# Substitutions in a minibinder against a Halomonas DUF4128 domain protein

The target is a DUF4128 domain protein from Halomonas.

Target sequence: MTYQALVAALIKHALAWGGPEPMEIPNVPAQQHTDNWLRVNVVPGDTITAEVGGKPCPRMTGLVMIQIFTKLEEGWGAAYDIATRIGEHMAYQSIGDIDTLAYTPQDFGEMNGWYQVNVSIPYRC

Starting minibinder sequence: SIERYEKMLRKMKQFMVHLRDHSKENGEFSYKTFVEIIRFNFSNFEVTDEDLKEAYEVYKRLQ

A model of the two together, with the target as the first chain:
């Protein structure tokens, strides 16, 4: 599987999450938002996997990263609800040859008119 | 403001622990990849090049 195909597959899966909130993808001009919204990116790893047990196992690894922005009047509950929905959609999936792992939310709080929660989902191919 | 900057630094430190935990299974990120991760996650903060260098040193020390 190529890097481009891996990124495309992960983005396609994220976009299929089924929530009503729009999700911005990489390399698309930012739009102005007046209601809850998300952004997604894939950051491929450039790490060296240490050998354990003497068996080499090359693989592509990295993070799917998602930002969640909710209106301040809805409080943190809306952001965490979305985080749970997108996190459960992304975590522990088999997407072709790609396996995703557990999601981790990070609370960034109120910033620039939005409440922000980020979600990280490690993957391996 | 000073309060926003201090909030950013606190969230950055917590996030470095998260990245350390990822790195235990997958190895350390290069500085280039680290910068991309931080700029994405902290897009609503003004993160200076100096902040990025300091955060990377913290990340490396946690390894």
């Amino acid at each position: 599987m190529t890097y481009q195909a891996l990124v495309a597959a992960l983005i396609k899966h994220a976009l299929a999450w089924g929530g009503p909130e729009p999700m911005e993808i990489p390399n698309v001009p930012a739009q102005q938002h007046t209601d809850n919204w998300l952004r997604v990116n894939v950051v491929p790893g450039d790490t060296i996997t240490a050998e354990v047990g003497g068996k080499p196992c090359p693989r592509m690894t990295g993070l799917v990263m998602i930002q969640i922005f909710t209106k301040l009047e809805e409080g943190w509950g809306a952001a965490y609800d979305i985080a749970t929905r997108i996190g459960e959609h992304m975590a522990y999936q088999s997407i072709g040859d790609i396996d995703t792992l557990a999601y981790t939310p990070q609370d960034f709080g109120e910033m620039n008119g939005w409440y922000q929660v980020n979600v990280s989902i490690p993957y391996r191919c | 403001s000073i309060e926003r900057y201090e909030k950013m630094l606190r969230k950055m430190k917590q996030f470095m622990v998260h990245l350390r935990d990822h790195s235990k299974e997958n190895g350390e990120f290069s500085y280039k990849t680290f910068v991309e991760i931080i700029r994405f996650n902290f897009s609503n903060f003004e993160v200076t090049d100096e902040d990025l260098k300091e955060a990377y040193e913290v990340y490396k020390r946690l390894q």

All structures and binding changes described here are predictions of a computational model, not experimental observations.

## Step 1: Ile37→Ser

Replacing Ile37, in the binder's second helix, with serine is predicted to diminish binding. The isoleucine rests against the target's Val43 and Met65, nonpolar side chains on its strands. The serine cannot be placed reliably, but a small polar residue would presumably leave this patch poorly covered. The starting design remains the parent, the best design so far and the basis for the next step.

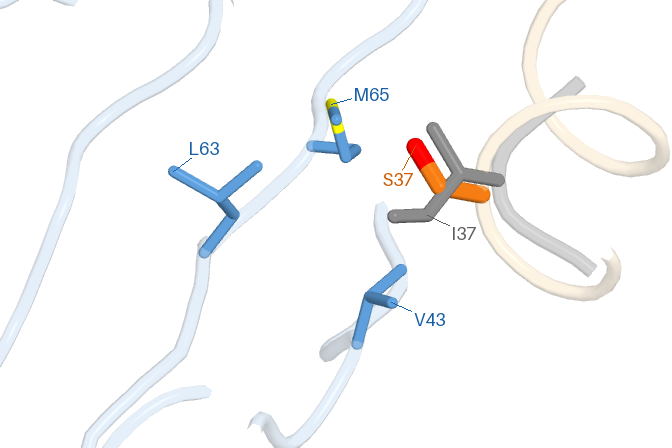
Ile37→Ser beside target Val43, Leu63 and Met65, with the old side chain in gray, the new one in orange and target residues in blue. Only one of the repeated predictions is pictured each time, with dashes for its possible hydrogen bonds; the text counts only contacts that most of the models share.

## Step 2: Lys11→Leu

With leucine in place of Lys11, in the binder's first helix, the design comes out ahead in the prediction. Lysine lies against target Phe108 and hydrogen-bonds to the backbone of target Asp107. Leucine keeps the Phe108 contact, and its own backbone bonds to target Gln106. A wholly nonpolar side chain probably suits the aromatic ring better, although contacts also shift elsewhere: binder His22 now meets target Pro122, for example, while binder Arg4 leaves target Met111. This variant becomes the parent.

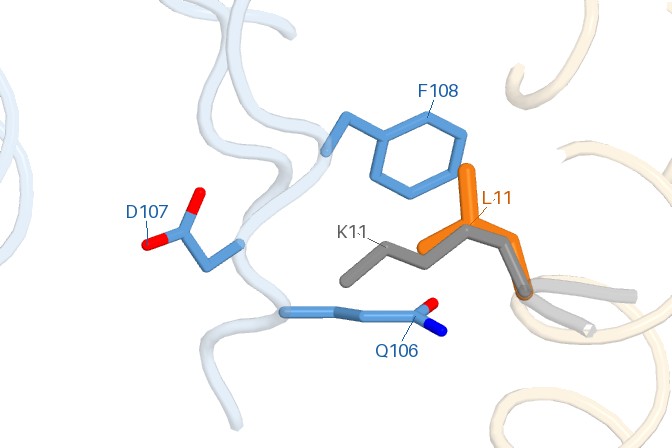
Lys11→Leu with target Gln106, Asp107 and Phe108.

## Step 3: Asn44→Tyr

Tyrosine at binder loop position 44 leaves the ranking essentially unchanged. Asparagine hydrogen-bonds to target Gln116, whereas tyrosine lies against the target's Phe69, Met111 and Asn112. The added packing may simply offset the lost bond, and the parent keeps Asn44.

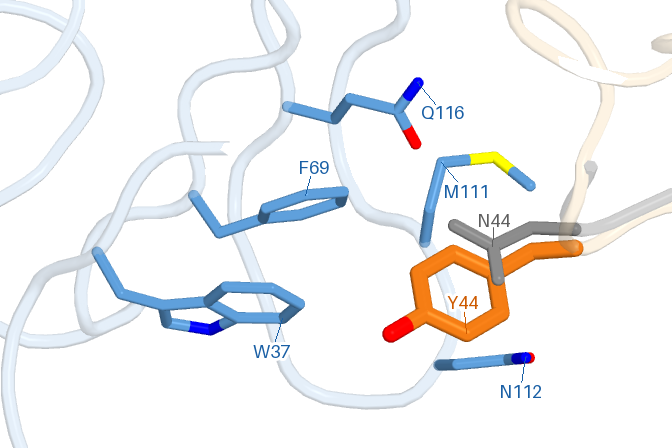
Asn44→Tyr among target Trp37, Phe69, Met111, Asn112 and Gln116.

## Step 4: Leu11→Asn

Changing the binder's Leu11 to asparagine makes the design far less likely to bind, by the model. Leucine covers target Phe108, while the position of the asparagine is uncertain. The residues tried here fit a need for hydrocarbon against that ring: leucine supplies it, lysine offers some along its stem, and the short, polar asparagine offers little. Leu11 stays.

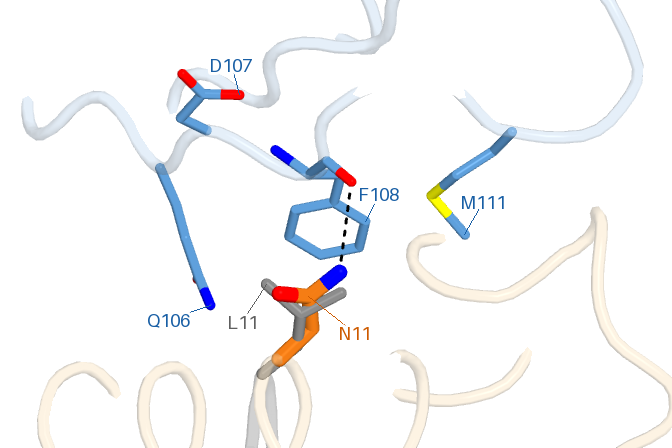
Leu11→Asn near target Gln106, Asp107, Phe108 and Met111.

## Step 5: Lys7→His

The variant with histidine for Lys7, in the binder's first helix, ranks lower than the parent. Lysine hydrogen-bonds to the target backbone at Phe108 and Glu110, and histidine retains only the Phe108 bond. Farther away, packing on the target's Leu63, Leu101 and Pro122 is lost, while bonds to its Gln116 and Ser120 appear. These scattered changes point to no single cause, and the substitution is dropped.

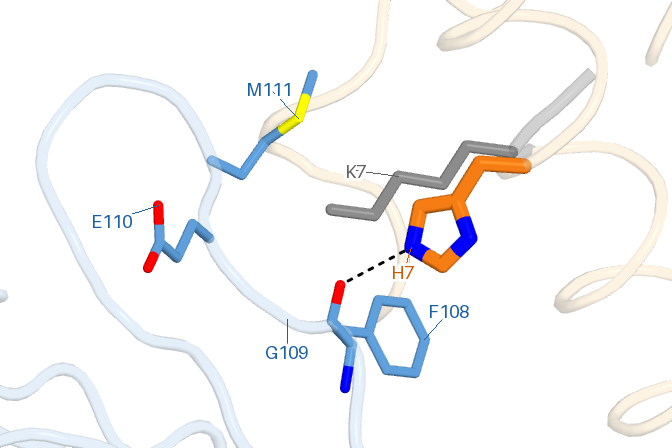
Lys7→His alongside target Phe108, Gly109, Glu110 and Met111.

## Step 6: Phe45→Trp

Enlarging the binder's loop residue Phe45 to tryptophan puts the design behind in the prediction. Either ring sits against target Phe108 and Met111. With tryptophan, however, binder Lys7 and Leu11 lose their hydrogen bonds to target Phe108 and Gln106, respectively, although other bonds form. The bulkier ring may nudge the first helix out of its preferred position. Phe45 is retained.

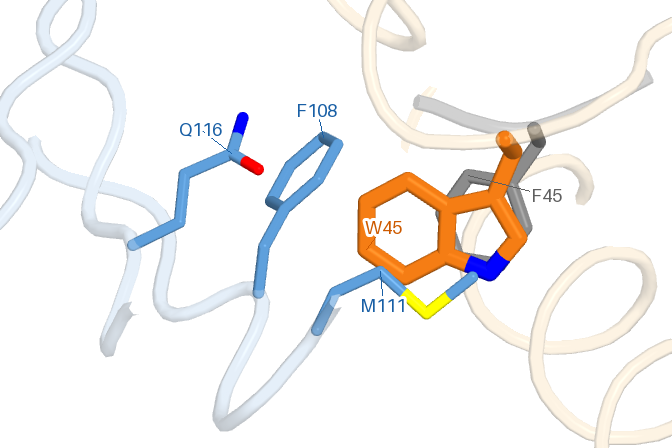
Phe45→Trp with target Phe108, Met111 and Gln116.

## Step 7: Ser43→Tyr

Tyrosine in place of Ser43, in the same binder loop, is predicted to diminish binding. The serine hydroxyl bonds to target Gln67, and the model gives no dependable placement for tyrosine. Although tyrosine also carries a hydroxyl, it holds it at the end of a large ring, plausibly too far out to make the same bond. The parent is unchanged.

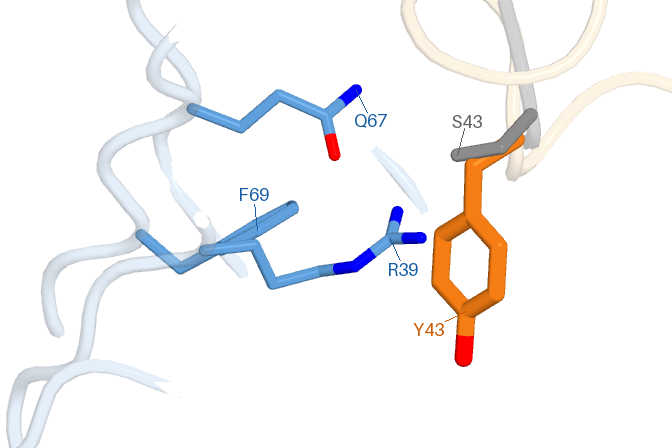
Ser43→Tyr near target Arg39, Gln67 and Phe69.

## Step 8: His18→Ile

Substituting isoleucine for His18, in the binder's first helix, is predicted to boost binding greatly. Histidine and isoleucine both lie against target Thr104 and Gln106, so the contacts alone do not explain the gain. One possibility is that isoleucine fits the carbon portions of these side chains without the cost of burying a polar ring, which in the parent makes no hydrogen bond to the target. Ile18 joins Leu11 in the new parent.

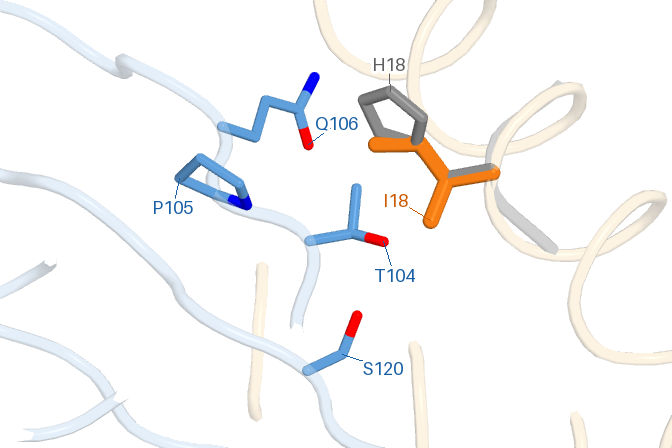
His18→Ile with target Thr104, Pro105, Gln106 and Ser120.

## Step 9: Gln14→Glu

The design ranks about level with the parent when Gln14, in the binder's first helix, becomes glutamate. The residues are similar in shape, and each hydrogen-bonds to target Gln106. The added negative charge appears to matter little, and Gln14 is kept.

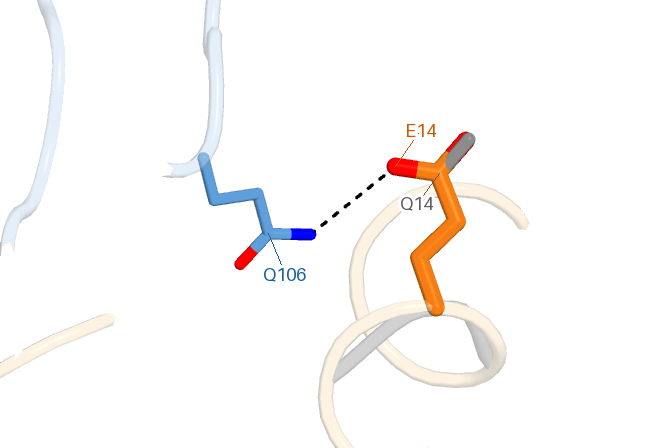
Gln14→Glu beside target Gln106.

## Step 10: Asn26→Val

Valine in place of Asn26, at the end of the binder's first helix, makes the design more likely to bind, by the model. Asparagine touches target Thr61 and hydrogen-bonds to the backbone of target Gly62. Valine gives up that bond but packs against the target's Thr61 and Pro122, and bonds to Thr61 through its own backbone. Binder His22 also gains contact with target Ser120. A compact nonpolar group seems to suit the threonine methyl and proline ring, and Val26 is carried forward.

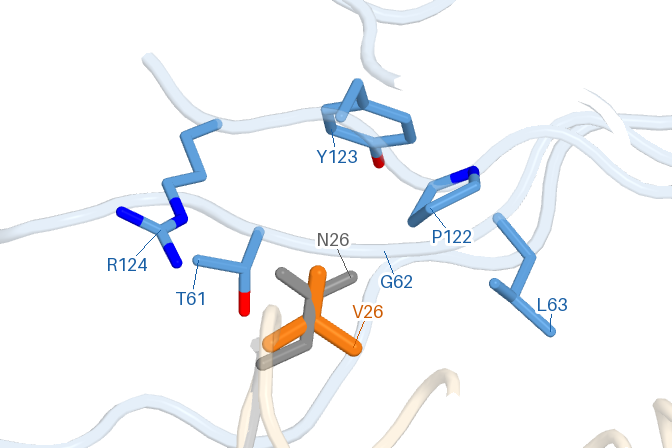
Asn26→Val among target Thr61, Gly62, Leu63, Pro122, Tyr123 and Arg124.

## Step 11: Phe45→Leu

Reducing binder Phe45 to leucine has no appreciable effect on predicted binding. Leucine reaches the same target residues, Phe108 and Met111. Taken with the tryptophan result, this suggests that the site accepts a moderately sized hydrophobic group, aromatic or not, but disfavors extra bulk. The parent keeps phenylalanine.

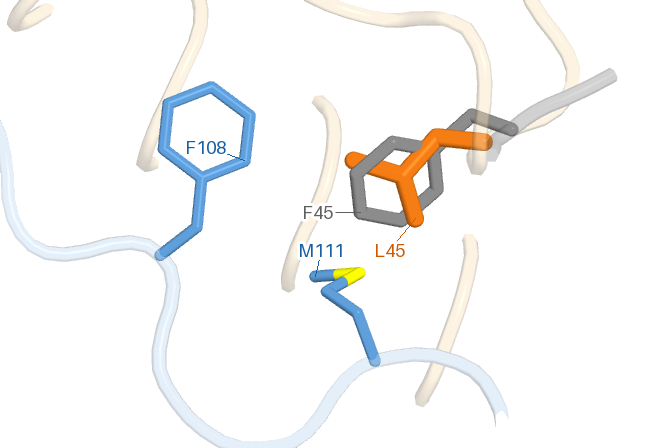
Phe45→Leu with target Phe108 and Met111.

## Step 12: Asn41→Gln

Lengthening Asn41, in the binder's second helix, to glutamine brings the design out even in the prediction. Asparagine hydrogen-bonds to target Asn118 and, through its backbone, to target Gln67 as well. Glutamine keeps the bonding to Asn118, adds a bond to target Gln106 and leans on target Met65 and Phe108. The Gln67 bond disappears, as does the contact of binder Glu36 with target Val43, so gains and losses may cancel. Asn41 remains.

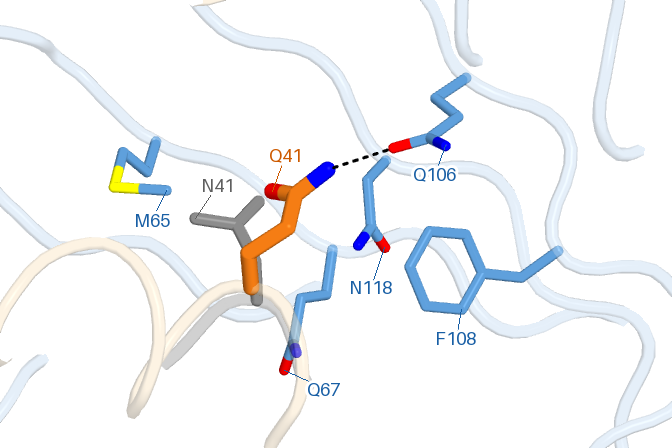
Asn41→Gln among target Met65, Gln67, Gln106, Phe108 and Asn118.

## Step 13: Lys7→Thr

With threonine at binder position 7, the design is about as likely to bind as the parent, by the model. Lysine bonds to the target backbone at Phe108 and Glu110 and lies along target Met111, whereas threonine only grazes Met111. The lysine's bonds thus seem dispensable, and losing the Glu110 bond is unlikely to explain why histidine ranks lower in step 5. Threonine is not adopted.

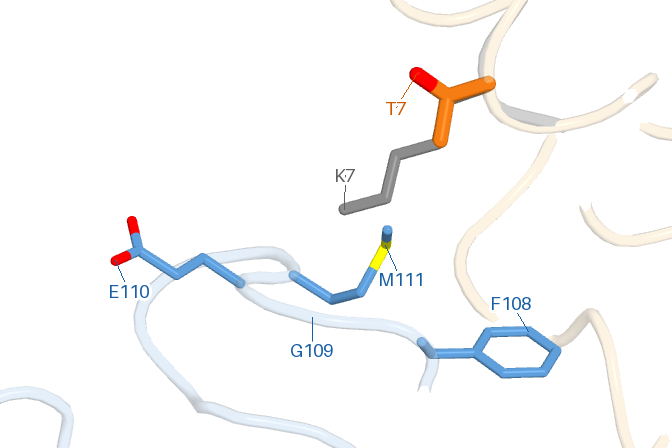
Lys7→Thr alongside target Phe108, Gly109, Glu110 and Met111.

## Step 14: Glu36→Leu

Exchanging Glu36, in the binder's second helix, for leucine scarcely moves the ranking. Both side chains touch target Val43, and elsewhere the backbone of binder Glu25 loses its hydrogen bond to target Arg124. Leucine finds no further partner, which may be why greater hydrophobicity earns nothing here. Glu36 stays.

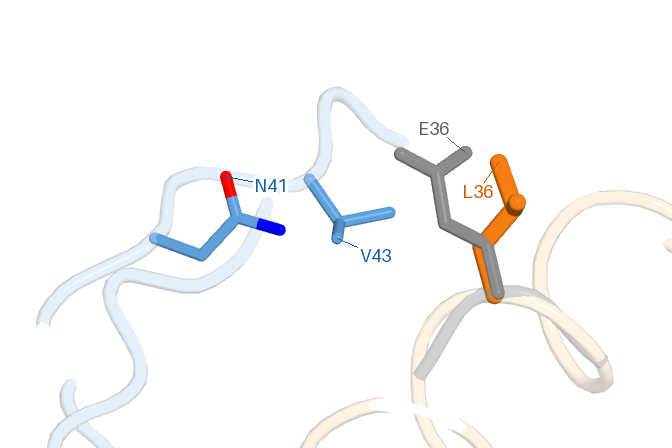
Glu36→Leu near target Asn41 and Val43.

## Step 15: Arg4→Met

Methionine for Arg4, near the start of the binder's first helix, is predicted to leave binding much as it is. Arginine's hydrogen bond to target Asn112 gives way to nonpolar contact with target Met111. These interactions appear to be of similar, perhaps small, value, and the parent retains arginine.

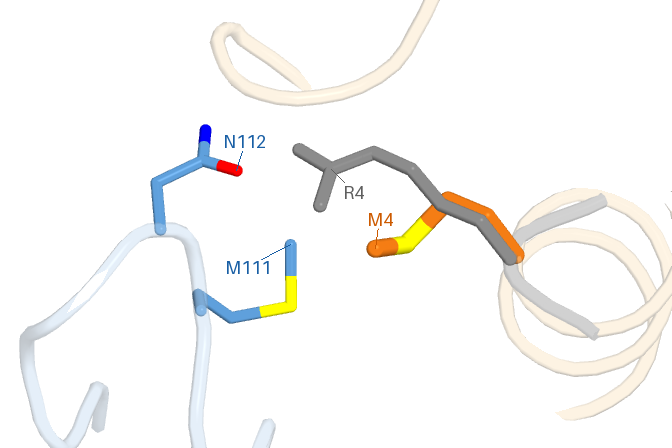
Arg4→Met with target Met111 and Asn112.

## Step 16: Asn44→Gln

Glutamine at binder loop position 44 ranks roughly alongside the parent. It preserves asparagine's hydrogen bond to target Gln116, and its longer reach adds a bond to target Gln67 and contact with target Phe69. As with tyrosine here, extra contacts bring no predicted benefit, and the substitution is not kept.

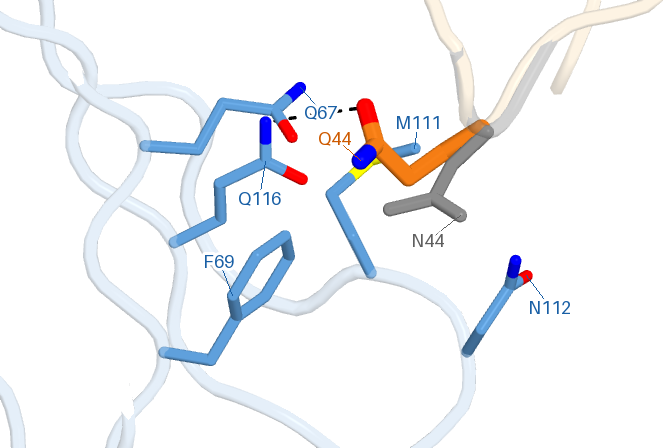
Asn44→Gln among target Gln67, Phe69, Met111, Asn112 and Gln116.

## The final design: Lys11→Leu/His18→Ile/Asn26→Val

The best design overall is the parent formed in step 10. It ranks far higher than the starting design, and its interface is predicted with confidence.

Final minibinder sequence: SIERYEKMLRLMKQFMVILRDHSKEVGEFSYKTFVEIIRFNFSNFEVTDEDLKEAYEVYKRLQ

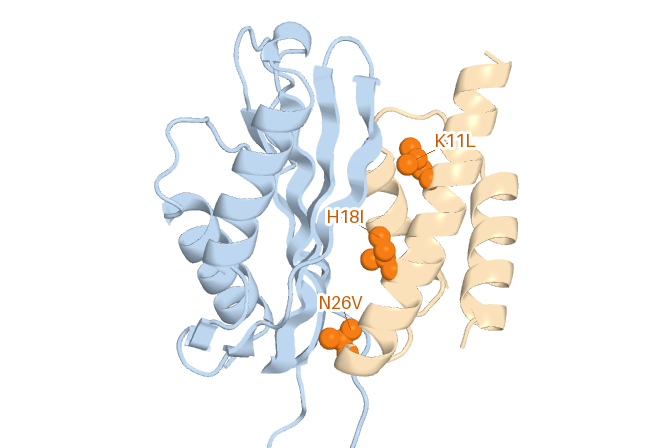
The whole final complex, with the target in pale blue, the binder in pale orange and the side chains that differ from the start as orange spheres.

## What the predictions favor against this target

The predictions favor branched aliphatic side chains where the binder's first helix crosses the target's strands: leucine at position 11 against target Phe108, isoleucine at 18 against target Thr104 and Gln106, and valine at 26 against target Thr61 and Pro122. Of these, Ile18 brings the largest predicted gain. On the second helix, they favor keeping Ile37 over the target's Val43, Leu63 and Met65. In the following loop, serine suits position 43, where it bonds to target Arg39 and Gln67, and phenylalanine or leucine suits position 45.

Other parts of the modelled interface are never varied, so their contribution is untested. Binder Phe40 lies across target residues 39–41 and 65–67, binder Ser30 and Thr33 hydrogen-bond to target Asp46, and binder Glu25 forms a salt bridge with target Arg124.

The predictions disfavor short polar residues at binder positions 11 and 37, tyrosine at 43, tryptophan at 45 and histidine at 7, although threonine is tolerated at 7. Binder positions 4, 14, 36, 41 and 44 accept the alternatives tried without benefit, so neither added contacts nor added hydrophobicity is enough in itself. The predicted gains come from compact nonpolar side chains on the face of the first helix that meets the target's strands.